Fitting a nanobody to a DUF4469 domain

The surface covered by this nanobody consists mostly of beta strands, with hydrophobic side chains lying among polar and charged ones. It belongs to a DUF4469 domain-containing protein from the Patescibacteria group. All structures and binding outcomes here were predicted by computer, and none was measured.

Target sequence: MSDLKLEFLTLCDFAMTSSEGKLSVIGMFDRMFITQTPAKFLRFFIVAIISGKPDSEVKITYSVQSPVKKETLNPKEVNVKIGSGGRANLIVDVANFPLPETGEYKLFILANGKSLGSNSFFVSKTSTPSNKKTVN

Starting nanobody: QVQLVESGGGLVQAGGSLRLSCTASGRTDEISRNAWFRQAPGKEREFLATVDRSTGYTYYMDSVKGRFTISRDKGKNTVYLQMDSLKPEDTAVYYCTAMLKNTDGKAYWGQGTQVTVSS

Predicted structure:
């Protein structure tokens, strides 16, 4: 059965797929630190692994909501082809991402208009940078 | 297709410097990001550094931060890796990569250039 399923969803510093099809996910995180609001996160990646019917095409929508339920990454739509092994990698390169407030942000993944899943990341205020991601 | 050719590798004494070059051809206007990896004999391939084409944003792994500098020359479609304070453990084949503007994350790879750091 090739029902669509969200197998993996994360934020990271960098991601790519090798010529052999191996996925590299570097610097996974679920928390951003900012010194002031509003801020921008200069660069990061969203990585998802979706399983489904081999060789099918799926319309994937991804979006992010702020703690006050406003979209901070307008919904984006992409056609994704499920591989012969029943999986697909979705790697989204995000730049200049707005962070209007601290709190819990939610990243949503929809397939063909239907929710596959979501994940949360958290934006906290700090006076000094840490080894976590810090943005302005 | 994108073709990548590395050059500038060789033998260098510990503490020395080398500058690697990676020249791209084909679909070069679609490249969004470049990166350098290395692979020592018997070890897994290691990510080193990346540079964003549009913003110039760079990211370095801790093992090379402060010693290696990634940069690019937009006019020549060339990416550089300046390697300073080289150590014997930096001995490896160095690969450059290019990623295109899209969501699949597929990268194109060069053939690699050997760097050997003698003690």
């Amino acid at each position: 059965m090739s029902d669509l399923k969200l197998e993996f969803l994360t934020l990271c510093d960098f991601a790519m797929t090798s010529s052999e099809g191996k996925l590299s996910v570097i610097g996974m995180f679920d928390r951003m630190f900012i010194t002031q609001t509003p801020a921008k996160f200069l660069r990061f990646f969203i990585v998802a692994i979706i399983s489904g019917k081999p060789d099918s095409e799926v319309k994937i929508t991804y979006s992010v909501q702020s703690p006050v339920k406003k979209e901070t990454l307008n919904p984006k739509e992409v056609n994704v082809k499920i591989g012969s092994g029943g999986r697909a990698n979705l790697i989204v390169d995000v730049a200049n991402f707005p962070l209007p407030e601290t709190g819990e942000y939610k990243l949503f993944i929809l397939a063909n208009g239907k929710s596959l899943g979501s994940n949360s990341f958290f934006v906290s205020k700090t006076s000094t940078p840490s080894n976590k991601k810090t943005v302005n | 297709q994108v073709q990548l050719v590395e050059s500038g590798g060789g033998l260098v004494q510990a503490g020395g410097s080398l500058r690697l070059s990676c020249t791209a051809s084909g679909r070069t206007d679609e490249i969004s990001r470049n990166a350098w990896f290395r692979q020592a004999p018997g070890k897994e391939r290691e990510f080193l550094a990346t540079v964003d084409r549009s913003t110039g944003y760079t990211y370095y792994m801790d093992s090379v931060k402060g010693r290696f500098t990634i940069s690019r020359d937009k006019g020549k479609n060339t990416v550089y890796l300046q390697m300073d304070s080289l150590k014997p453990e930096d001995t490896a084949v160095y690969y450059c990569t290019a990623m295109l503007k899209n969501t699949d994350g597929k990268a194109y790879w060069g053939q690699g250039t050997q760097v050997t750091v003698s003690s």

Residues are numbered sequentially along each chain, without an antibody numbering scheme. Every substitution was in the binder, and each candidate was built from and compared with the best design so far. At first that was the starting nanobody, which could not be placed reliably on the target.

R33W, in CDR1, gave a large predicted gain and was carried forward. The nanobody now had a defined position, with W33 lying against target F14, R43, F45 and D93 and hydrogen bonding to D93. Tryptophan probably suited this mixed patch because its broad ring can rest against phenylalanine and arginine while its NH donates to a carboxylate.

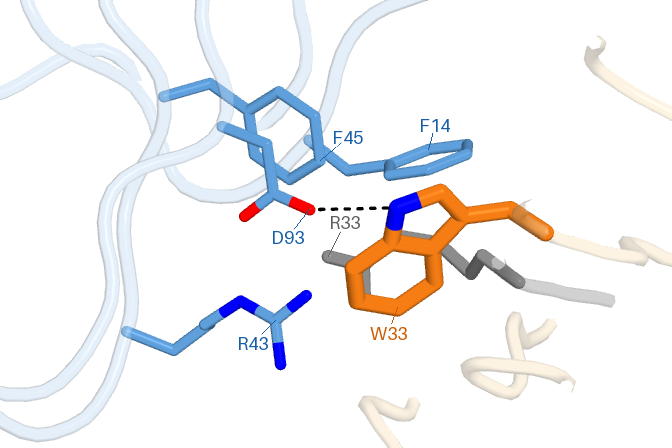
R33W beside target F14, R43, F45 and D93, with the old side chain gray, the new one orange and target residues blue. The close-ups each come from a single predicted structure, whose polar contacts are dashed; the text goes by what most predictions agree on, which may be fewer bonds.

With W33K+D104Q, predicted affinity fell sharply. K33 formed a salt bridge with target D93, but lost target F14 and brought a positive charge near target R43. In CDR3, Q104 gained hydrogen bonds to the target where aspartate had only grazed it. The new polar contacts apparently could not replace the ring, although neither substitution was tested alone.

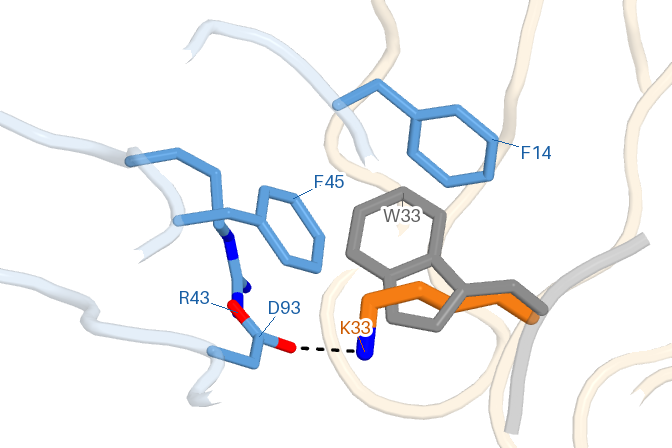
W33K beside target F14, R43, F45 and D93.

Y59W, in CDR2, was expected to hurt considerably. Like tyrosine, tryptophan hydrogen bonded to target D13, and it also reached target I26. Elsewhere, binder A107 gained a backbone hydrogen bond with target T17, but binder W109 lost contact with target T17 and S19, and binder W33 stopped packing against target D93. The larger ring may have shifted the whole nanobody.

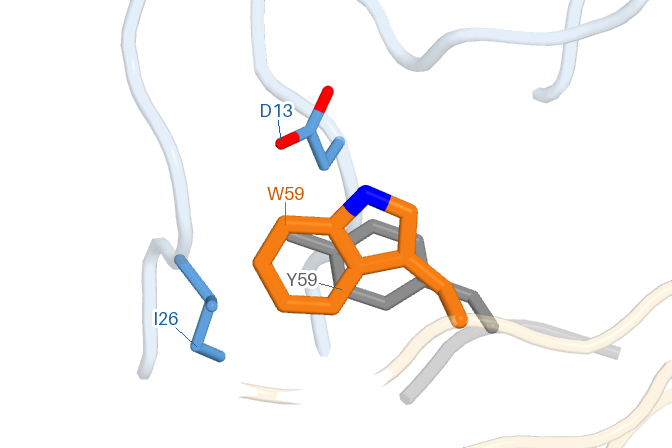
Y59W with target D13 and I26.

D52N+Y59P+T97A+G105L brought a large predicted loss and left no dependable binding position. Previously, binder D52 had formed a salt bridge with target R43, while binder Y59, T97 and G105 had met target D13, M16 and T17, respectively. With so much altered, no single cause could be identified.

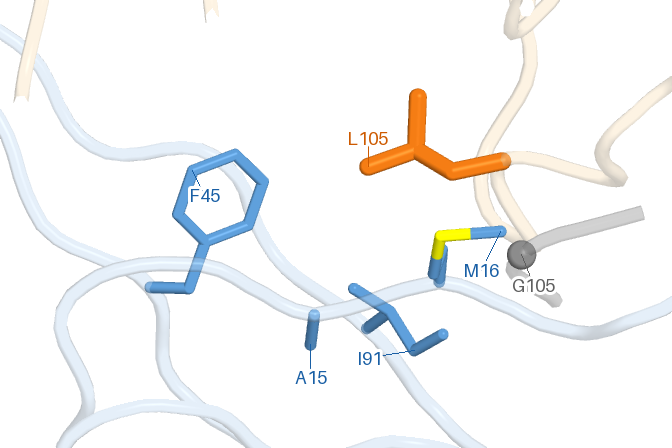
G105L with target A15, M16, F45 and I91.

Predicted affinity dropped steeply with W33R+T103A+D104N+G105L, and the complex became uncertain. Restoring arginine undid the first gain, which may have been explanation enough. The other substitutions altered a stretch of CDR3 whose backbone had hydrogen bonded to target I91 and T17.

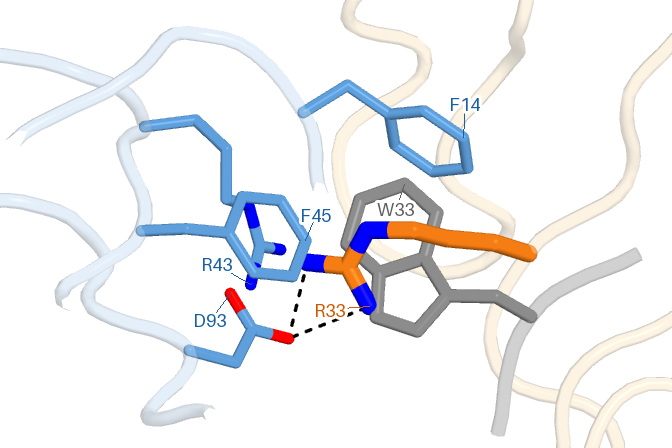
W33R beside target F14, R43, F45 and D93.

The candidate Y57R+Y59R+T103D+G105L showed a large predicted loss and could not be placed reliably. It removed the tyrosines that had rested against target L42, R43 and D13, and changed the residues paired with the backbone of target I91 and T17. An arginine at binder position 57 might have been repelled by target R43. G105L had now appeared in three losses, but never alone.

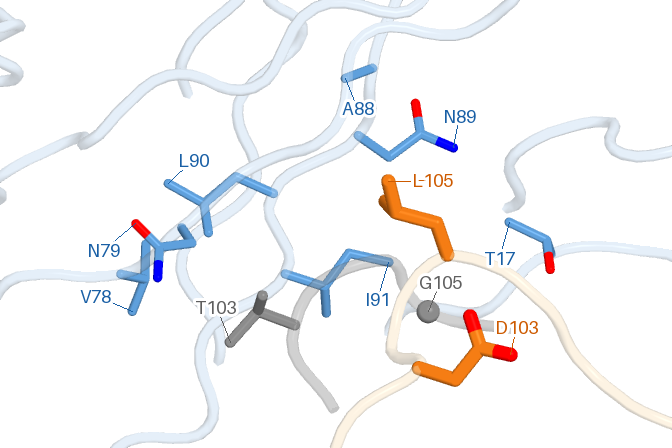
G105L+T103D laid onto the earlier design's pose, near target T17, V78, L90 and I91.

A35F, in CDR1, was expected to hurt badly. Alanine had sat just within reach of target F14 and M16, whereas phenylalanine gave no convincing complex. Those hydrophobic neighbors would suit a ring chemically, so the likely problem was lack of room.

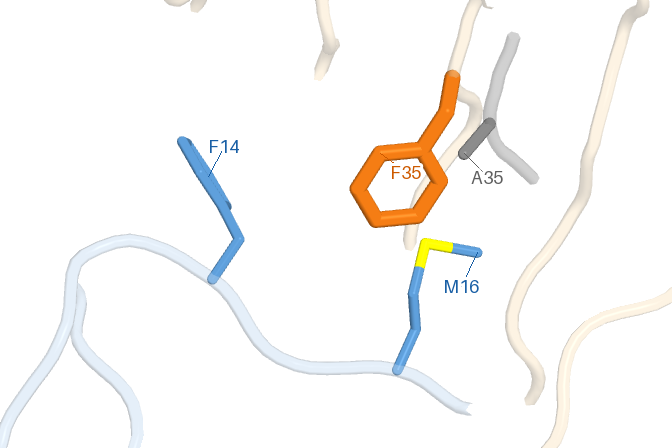
A35F with target F14 and M16.

For D52L+Y57N+T103P+G105P, the predicted loss was large, with no settled binding position. Binder T103 and G105 had made backbone hydrogen bonds with target I91 and T17. Proline lacks a backbone NH and restricts loop shape, so it plausibly disrupted that pairing. The CDR2 substitutions also removed side chains that had engaged target R43.

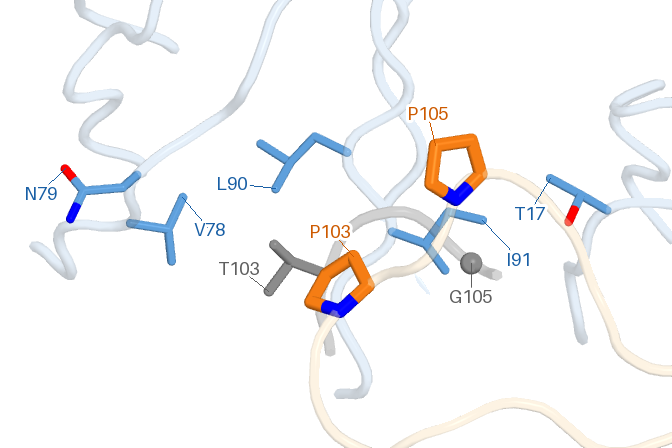
G105P+T103P laid onto the earlier design's pose, near target T17, V78, L90 and I91.

T103S lowered predicted affinity greatly. Threonine had leaned on target L90 and paired with the backbone of target I91, while serine held no lasting contact. Removing one methyl group may have changed the loop's preferred shape in this design.

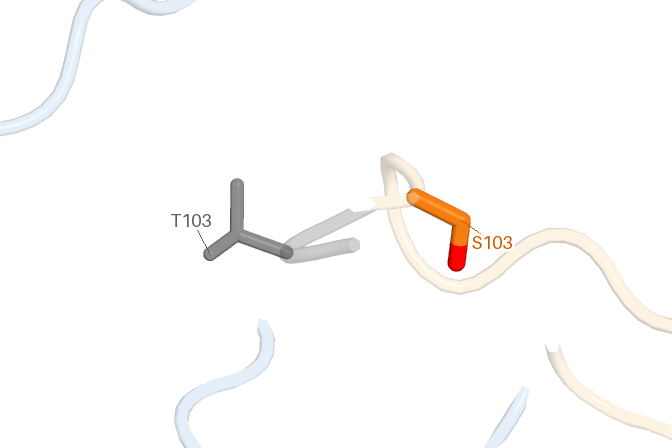
T103S, with the old binder laid onto the new pose.

T55D+G105M raised predicted affinity and joined R33W in the best design so far. Threonine had only brushed target R43, but D55 formed a salt bridge with it. M105 kept the backbone pairing with target T17 and added a flexible hydrophobic side chain against target F14, M16, F45 and I91. Binder D104 also gained backbone hydrogen bonding to target T17, though binder Y57, T97 and M99 lost some packing. Either substitution, or both, could have supplied the gain.

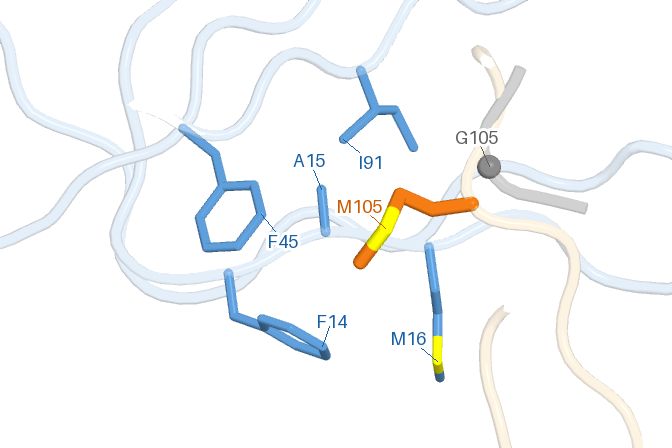
G105M among target F14, A15, M16, F45 and I91.

A large predicted loss followed D52Y+A107Y, and the nanobody's position became unclear. Binder D52 had paired with target R43, and binder A107 had lain against target M16 while bonding to the backbone of target T17. Tyrosine may have been too bulky at either site.

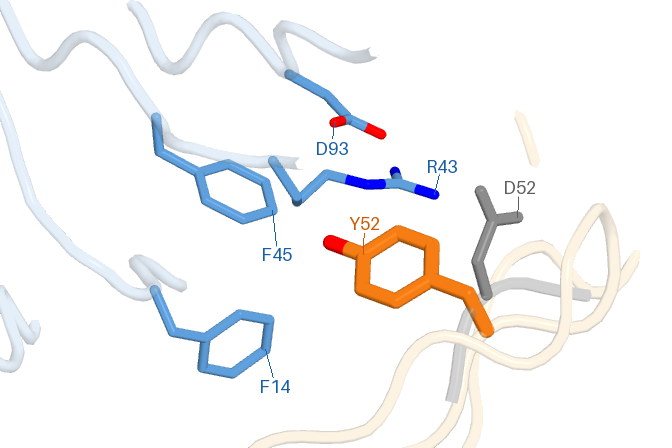
D52Y with target F14, R43, F45 and D93.

T50M+M99W+D104V+M105N was expected to hurt severely and gave no reliable complex. It enlarged binder residues 50 and 99, which already touched target F14, and replaced the aspartate beside target T17 and N89. It also put a polar amide where methionine had met hydrophobic side chains. Crowding and lost hydrophobic contact were both plausible causes.

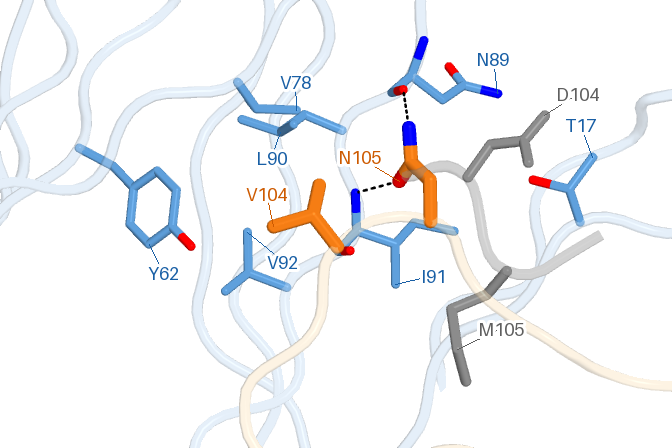
M105N+D104V near target T17, V78, N89, L90 and I91.

With D104I+A107P, predicted affinity fell a long way. I104 retained backbone bonding to target T17 but lost the packing against target T17 and N89. P107 still touched target M16 but no longer paired with target T17, consistent with proline's missing NH. Binder M99 also lost contact with target M16. The two substitutions could not be judged separately.

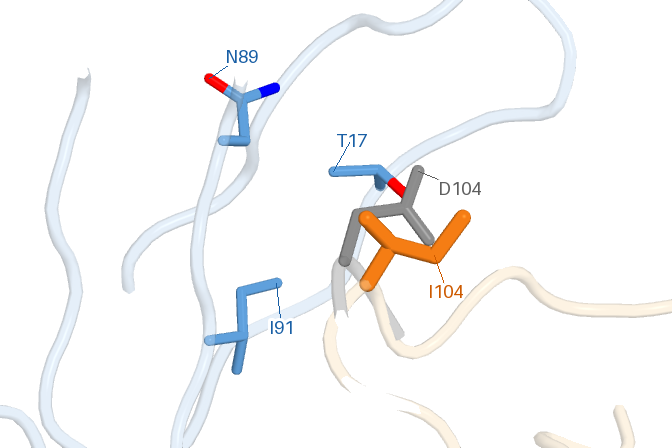
D104I beside target T17, N89 and I91.

D52A left predicted affinity about level and was not kept. Alanine gave up a salt bridge with target R43, but also removed a negative charge near target D93. These effects may have canceled, particularly with binder D55 available to pair with the arginine.

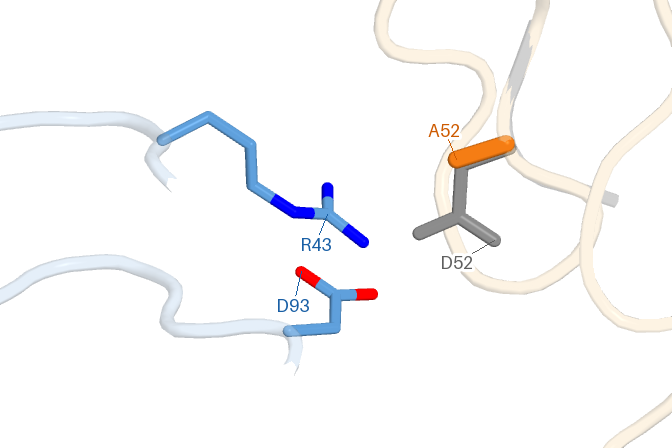
D52A with target R43 and D93.

D52A+M99V+N102T+T103A produced a predicted gain, and all four substitutions were carried forward. V99 kept contact with target M16 but lost target F14, and binder position 102 had no lasting contact before or after. A103 lost threonine's packing, by then against target V78, yet preserved the backbone bond to target I91. Binder M105 also lost target F14 and M16. These contacts did not explain the gain, though the neutral result for D52A alone suggested that the other substitutions played a part.

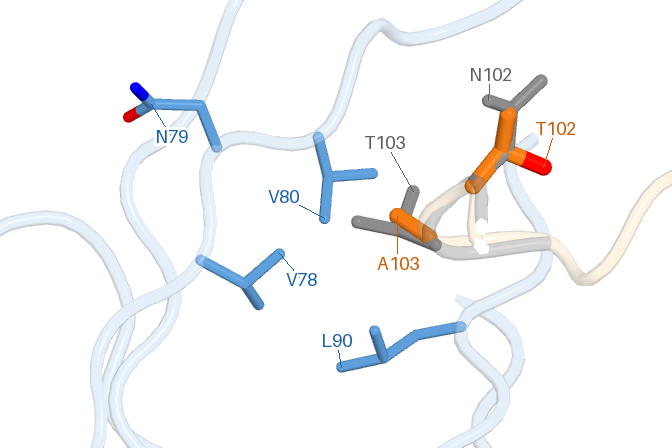
T103A+N102T near target V78, N79, V80 and L90.

S54A+D55S+Y59F+A103S made little predicted difference and was not adopted. A54 lost a faint contact with target R43, and S55 replaced the salt bridge to that arginine with a hydrogen bond. F59 stayed against target D13 without hydrogen bonding to it. S103 kept its backbone bond to target I91, unlike the earlier serine, so the effect of serine there seemed to depend on the surrounding sequence.

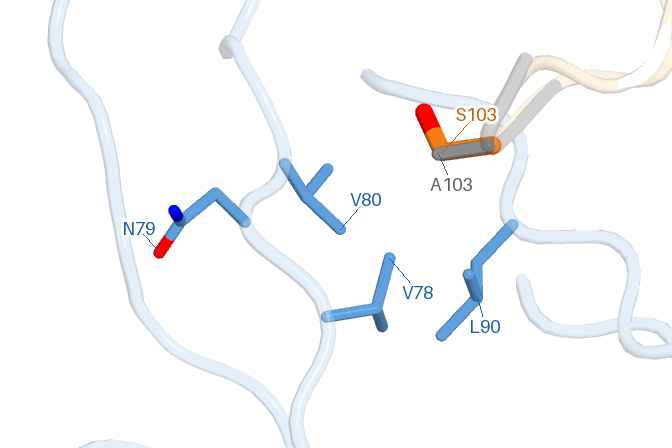
A103S near target V78, N79, V80 and L90.

The best design overall was R33W+D52A+T55D+M99V+N102T+T103A+G105M. It had a confidently modeled interface and a large predicted gain over the start.

Final nanobody: QVQLVESGGGLVQAGGSLRLSCTASGRTDEISWNAWFRQAPGKEREFLATVARSDGYTYYMDSVKGRFTISRDKGKNTVYLQMDSLKPEDTAVYYCTAVLKTADMKAYWGQGTQVTVSS

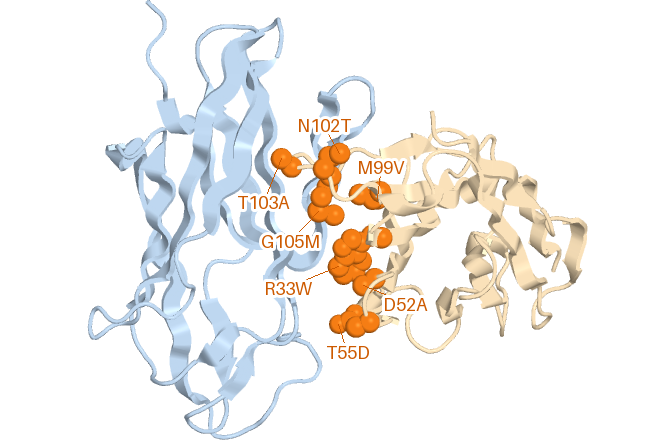
The final complex, with the target pale blue, the binder pale orange and side chains that differ from the start as orange spheres.

Against this target, the predictions most clearly favored tryptophan at binder position 33, covering target F14, R43 and F45 and hydrogen bonding to target D93. They also favored, as a pair, methionine at binder 105 against target F45 and I91 and aspartate at binder 55 beside target R43, although serine at 55 was tolerated in combination. The favored CDR3 ran its backbone along target I91 and T17 through binder positions 103, 104, 105 and 107, with alanine at both ends and aspartate at 104. Around these, binder F37, V99, A107 and W109 covered target M16, binder F47 and T50 met target F14, and binder Y57 and Y59 rested against target R43 and D13.

The predictions disfavored a positive side chain at binder position 33, phenylalanine at 35 and tryptophan at 59, and serine at 103 was risky. On the weaker evidence of combined substitutions, they also argued against proline in the backbone-paired part of CDR3, large rings at 52, 99 or 107, and leucine or asparagine at 105.